An exposed tryptophan, a few nonpolar side chains on strands, and a loop with backbone groups open to hydrogen bonding: this site posed the problem of covering a greasy surface without stranding the polar and charged groups around it. The target was an IrrE N-terminal-like domain-containing protein from Bombilactobacillus. Every structure and binding outcome described here was computed, not measured.

Target sequence: MDDLITYLLNYILNKGFGFETLNEAKSNWPSVADPTKNLIFINMNWHNQNELPFQIAHEIGHMIDGDSCYMYKKNYLMKIKSEDRADTFAINILKQYCEENDFCITNPIIFAQQFCIPRRLYNVVEYRWYA

Starting minibinder: MKRKLTKSEERLIRFLLFALQLAAHGYGEDEVAEGVLADDDEEARYFKRVIAKVFAEKRKNPEIDFLAMSDEELMAFIEEIEQ

Predicted structure:
């Protein structure tokens, strides 16, 4: 877990982005990107620490695509597509982490469970695994 | 032109920006303002009150893009509404 968080934070910095860790935020608020500030707010108090890497990876996806929440909040279809791209990015970067660290995971559902990927995305994980 | 923010002002701005992003993601403004900080000490209560006032101004003036403001602009706005 600490190695994966470190990998993601280094990824953020290597892309020229910044992050702010919030250690006093309430545990029910997710991490969020602010592309206009070139910054990801990371809630280190998230109530399920095993979910934190996917949260961070998802927000990195928004930063990579330049998805300003302000720019997409008035267009529901664009918001859905933006969220789908960020979810896909998060799955891919976690798979890349496994490949770079020689973790041999051959079953996509075991992969999704190990990284606490939301169940709503299991079909996306399977599709990406066999595509 | 750019004044230096104190550490307390920088912390306030960080939580205000976090709260603004949560609201932009569809979380309720009253819930966010009341509960964005876990603590309830004097500083936390002050931050929550300021964030609630900014949300009230946002509802009154929906054309203002608070997320596009610099940290200094946000702090200047806070100083104005706190008078």
């Amino acid at each position: 877990m600490d190695d994966l968080i470190t990998y993601l934070l280094n990824y953020i910095l290597n892309k020229g982005f910044g992050f702010e860790t919030l250690n006093e935020a309430k545990s029910n608020w997710p991490s969020v990107a602010d592309p206009t500030k070139n910054l990801i707010f990371i809630n280190m108090n998230w109530h399920n620490q095993n979910e934190l890497p996917f949260q961070i990876a998802h927000e990195i996806g928004h930063m990579i695509d330049g998805d300003s929440c302000y720019m997409y909040k008035k267009n529901y279809l664009m918001k859905i597509k933006s969220e789908d791209r960020a979810d896909t990015f998060a799955i891919n970067i976690l798979k890349q982490y496994c490949e770079e660290n020689d973790f041999c995971i051959t079953n996509p559902i075991i992969f999704a469970q190990q990284f606490c990927i939301p169940r709503r995305l299991y079909n996306v994980v399977e599709y990406r695994w066999y595509a | 032109m750019k004044r230096k923010l104190t550490k307390s002002e920088e912390r306030l701005i960080r939580f205000l920006l976090f709260a603004l992003q949560l609201a932009a993601h569809g979380y309720g403004e009253d819930e966010v303002a009341e509960g964005v900080l876990a603590d309830d000490d004097e500083e936390a209560r002050y931050f929550k009150r300021v964030i609630a006032k900014v949300f009230a101004e946002k509802r009154k003036n929906p054309e203002i893009d608070f997320l596009a403001m610099s940290d200094e602009e946000l702090m200047a706005f806070i100083e104005e509404i706190e008078q």

The 83-residue binder laid its first helix across target L22, W29, V32 and F41, while its second helix and the following loop met the target loop around K26. Each mutant was compared with the reference, the best design so far, which was initially this starting sequence.

Changing E to R at binder position 31, in the second helix, weakened predicted binding. The glutamate had rested against target W29. The mutant could not be placed reliably, so no contacts explained the cost of reversing the charge.

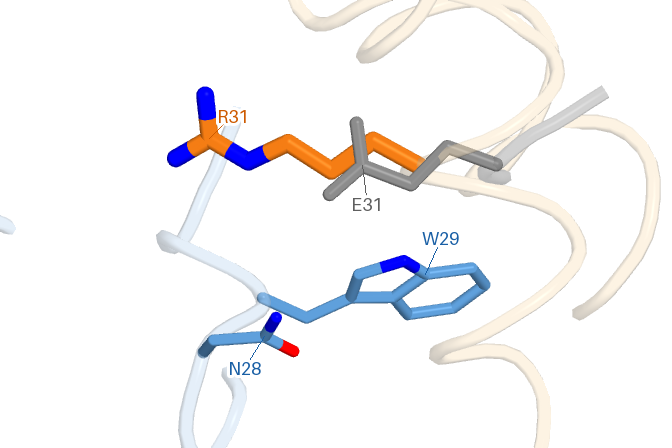
E to R at position 31 near target N28 and W29, with the old side chain gray, the new one orange and target residues blue. These views use one predicted model apiece and draw its polar contacts as dashes; the discussion ignores those that don't recur across predictions.

Together, L to Y at position 22, G to Q at 35 and M to Y at 69 had a strongly negative predicted effect. Binder L22 had covered target W29 and P30, while the backbones of G35 and M69 had hydrogen-bonded to target W29 and K37, respectively. Crowding near W29 was plausible, but no dependable pose emerged and no single edit could be blamed.

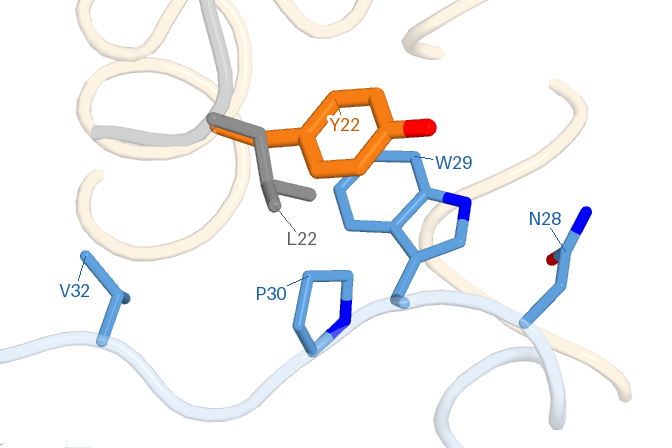
L to Y at position 22, beside target W29, P30 and V32.

R to N at position 11 left predicted binding about the same, and the reference stayed. This first-helix position lost its salt bridge to target E24. New contacts elsewhere, including a hydrogen bond from binder Q21 to target D34, may have compensated.

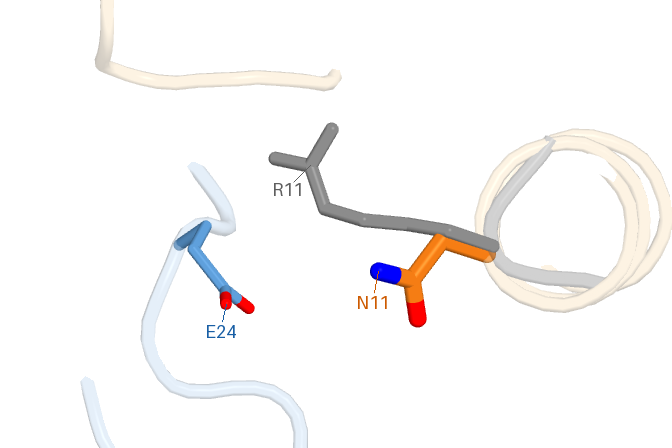
R to N at position 11, with target E24.

With Q to N at position 21, predicted binding was stronger. Both amides sat against target V32 and D34 from the first helix, but asparagine also hydrogen-bonded to D34. Being a methylene shorter, it probably presented its amide to the carboxylate with less flexibility to lose. This mutant became the reference.

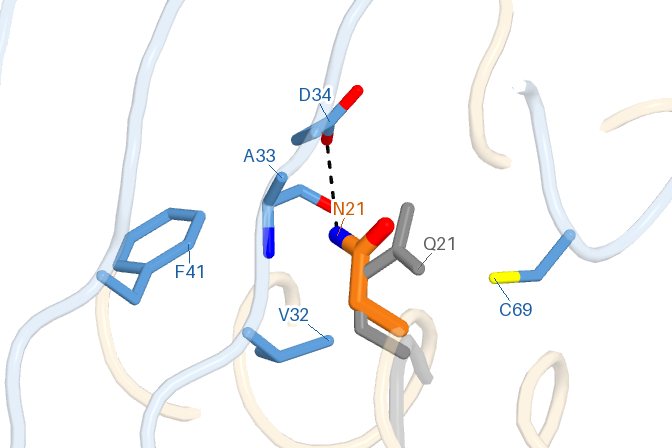
Q to N at position 21, near target V32 and D34.

Combining N to R at position 21 with Y to G at 27 made predicted binding far weaker. The edits removed the amide bonded to target D34 and a loop ring that had covered target W29 and P30. Either loss could have mattered, and the new arrangement was too uncertain to interpret.

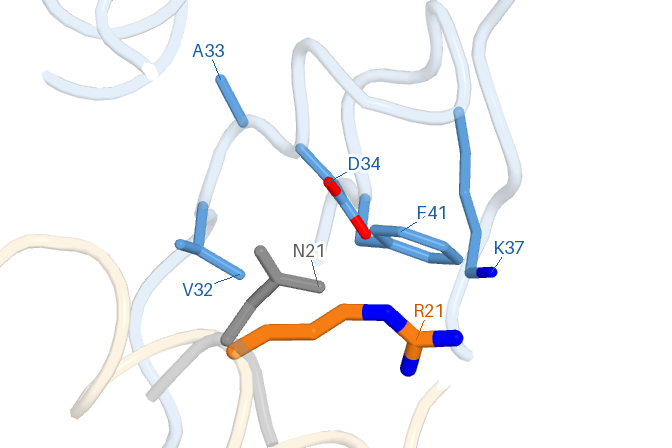
N to R at position 21, among target V32, D34, K37 and F41.

The predicted effect of N to Y at position 21 plus G to E at 35 was roughly neutral. Tyrosine gave up the hydrogen bond to target D34 but reached target A33, K37 and F41, and glutamate formed a salt bridge with target K26. Gains and losses may have cancelled, and neither edit was kept.

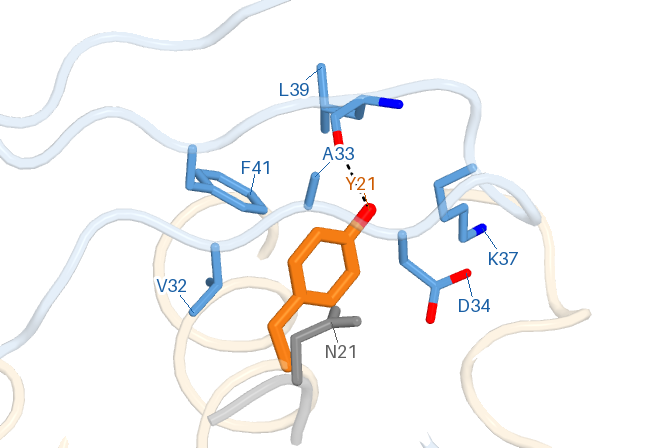
N to Y at position 21, with target A33, D34, K37 and F41.

F to Y at position 18, paired with N to Q at 21, gave weaker predicted binding. The first-helix ring stayed against target L22, W29, V32 and F41, and its new hydroxyl bonded to the backbone of target P30. Glutamine still bonded to target D34, but binder G35 lost its backbone hydrogen bond to target W29, suggesting a small shift in fit.

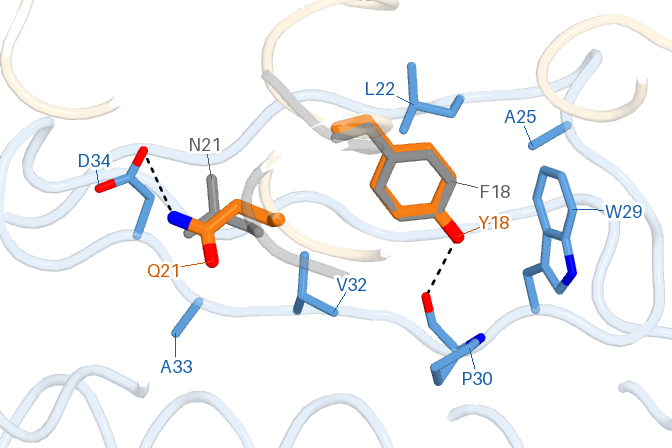
F to Y at position 18 and N to Q at 21, near target W29, P30, V32 and D34.

F to Y at position 18 with L to M at 67 had a positive predicted effect, and both edits entered the reference. Tyrosine kept the ring's packing and hydrogen-bonded to the backbones of target W29 and P30. Loop position 67 lost its backbone bonds to target T36 and K37 and only grazed the surface. The hydroxyl seemed the likelier contributor, though neither edit was tested alone. Its different showing in the previous mutant might have reflected the glutamine at 21.

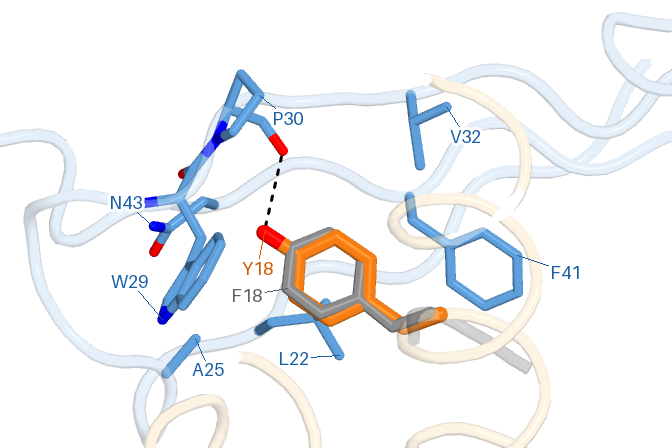
F to Y at position 18, among target L22, W29, P30, V32 and F41.

Predicted binding grew stronger with R to K at position 14, F to W at 15 and G to S at 35. In the first helix, lysine touched target L22 as well as E20, and tryptophan spread a larger ring over the same target L22, E24 and A25. Serine kept the backbone bond to target W29 and added one from its side chain. Binder R11 lost its salt bridge, consistent with its earlier dispensability. All three edits were carried forward, their shares of the gain unresolved.

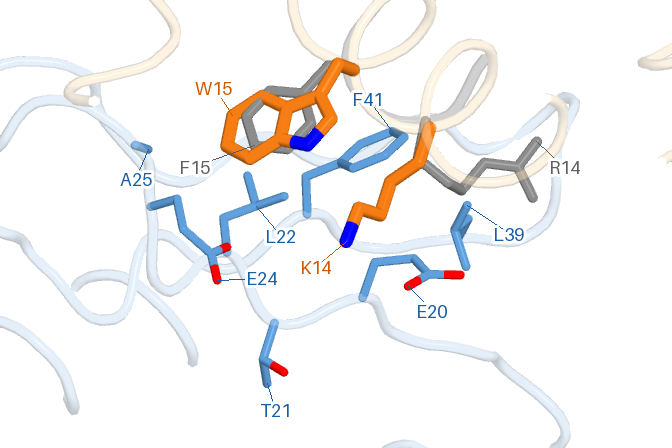
F to W at position 15 and R to K at 14, beside target E20, L22, E24 and A25.

A large negative predicted effect followed Y to I at position 18, S to Q at 35 and V to F at 36. The old residues had all hydrogen-bonded to the target loop, at K26, W29 or P30. No trustworthy pose remained, although losing the ring and hydroxyl at 18 was a reasonable suspect.

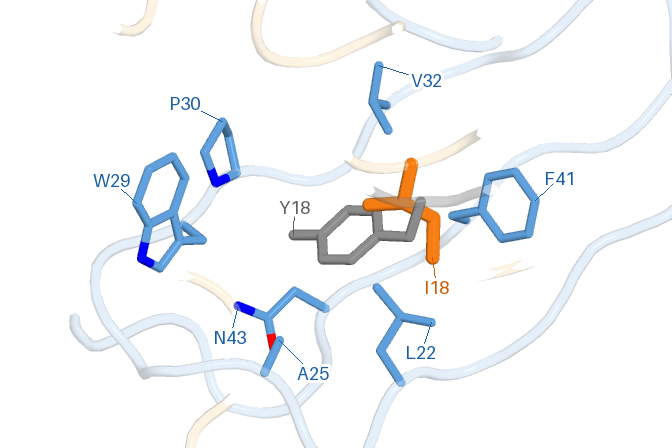
Y to I at position 18, with target L22, W29, V32 and F41.

Y to W at position 27 and V to E at 36 left predicted binding much weaker. Glutamate preserved the backbone pairing with target K26. However, the new ring touched target P30 without reaching W29, and binder S35 lost its bonds to W29, so a loosened hold on that tryptophan may have been responsible.

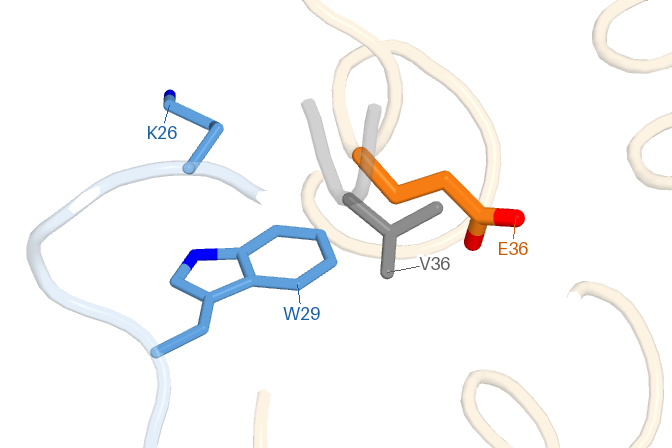
V to E at position 36, near target K26 and W29.

H to N at position 25 made little difference to predicted binding and was not retained. This first-helix residue exchanged contact with target V32 for contact with target C69, apparently an even trade.

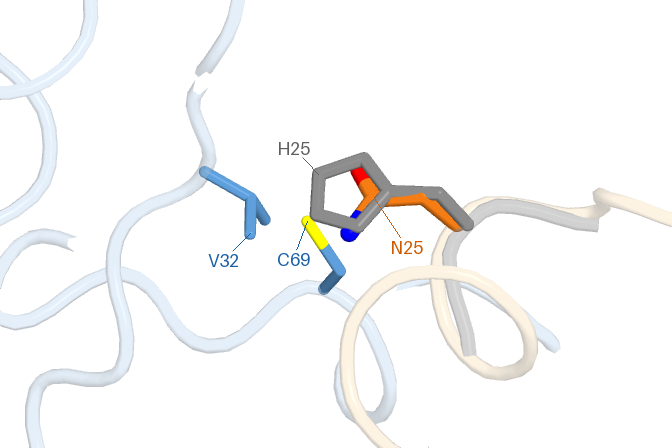
H to N at position 25, with target V32 and C69.

For W to N at position 15, Y to I at 27 and E to M at 31, the predicted effect was sharply negative. Asparagine replaced broad ring packing with a hydrogen bond to target E24, and isoleucine no longer reached target P30. Methionine still touched target W29, but the side-chain bond from binder S35 disappeared. The new polar contacts probably could not repay the lost aromatic coverage.

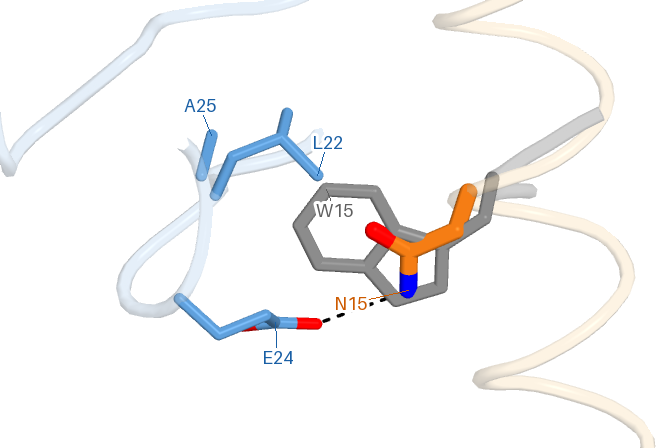
W to N at position 15, beside target L22, E24 and A25.

D to P at position 39 greatly weakened predicted binding. Both loop residues merely brushed target E24, so direct contacts did not explain it. Proline restricts the backbone and may have shifted the fit, since binder Y18 lost its hydrogen bond to target W29 and binder E31 lost its contact there.

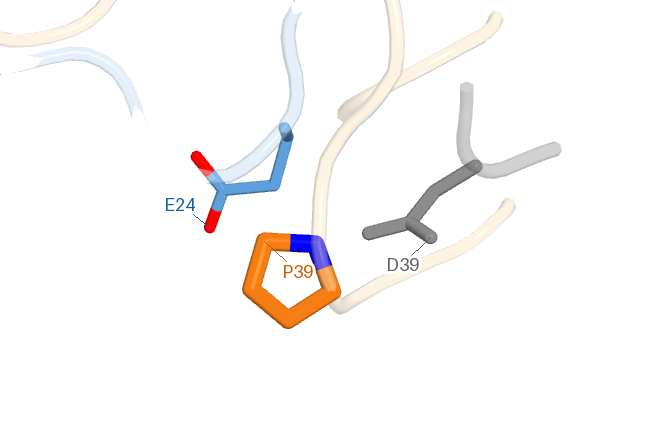
D to P at position 39 near target E24, with the old binder superimposed on the new pose.

After Y to W at position 18, predicted binding was far weaker. The larger ring still bonded to the backbone of target P30, but left target W29 and V32 for A25, I42 and N43. It seemed too bulky for the space tyrosine had occupied.

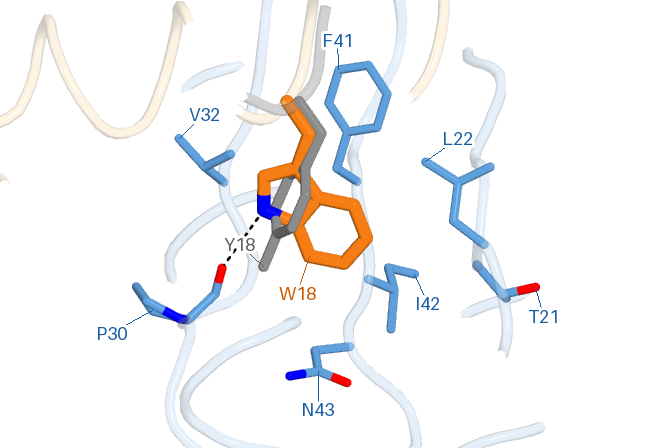
Y to W at position 18, among target L22, P30, F41, I42 and N43.

L to Q at position 17 was about neutral for predicted binding, leaving the reference unchanged. Glutamine kept this first-helix position against target F41 but lost target K37, which gained a backbone hydrogen bond from binder M67, perhaps in compensation.

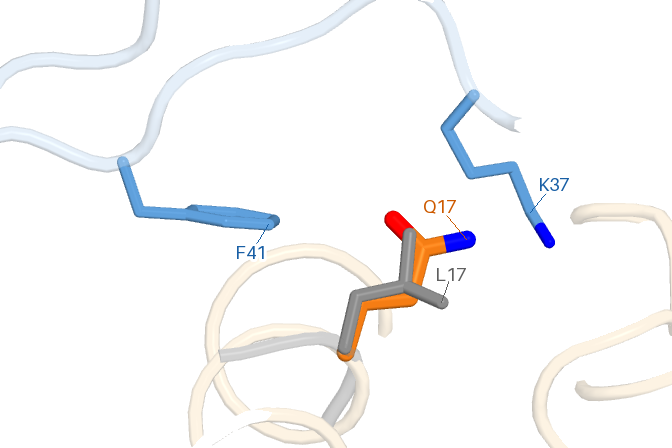
L to Q at position 17, with target K37 and F41.

The best design overall therefore carried K14, W15, Y18, N21, S35 and M67. Its interface was modelled with confidence, and its predicted binding was far stronger than at the start.

Final sequence: MKRKLTKSEERLIKWLLYALNLAAHGYGEDEVAESVLADDDEEARYFKRVIAKVFAEKRKNPEIDFMAMSDEELMAFIEEIEQ

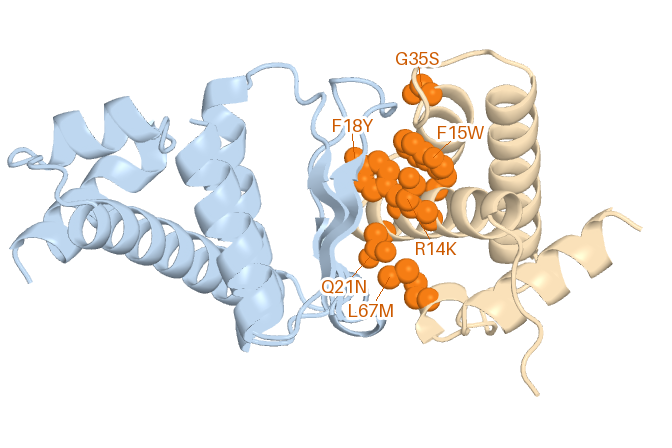
The final complex, with the target pale blue, the binder pale orange and the side chains that differ from the start as orange spheres.

The predictions favored a binder that enclosed target W29 and hydrogen-bonded to its loop. At binder position 18, that meant a phenyl-sized ring, tyrosine in the best combination. Around target W29 sat nonpolar binder L22 and V32, Y27, E31 and a small hydroxyl side chain at 35, while the backbones at 36 and 38 paired with target K26 and E24. A broad aromatic at 15 suited target L22 and A25, and a short amide at 21 suited target D34. Positions 11, 17 and 25 tolerated the amides tried. The predictions disfavored tryptophan at 18, arginine at 31, proline at 39, and combinations that stripped away aromatic packing or put bulkier residues around target W29.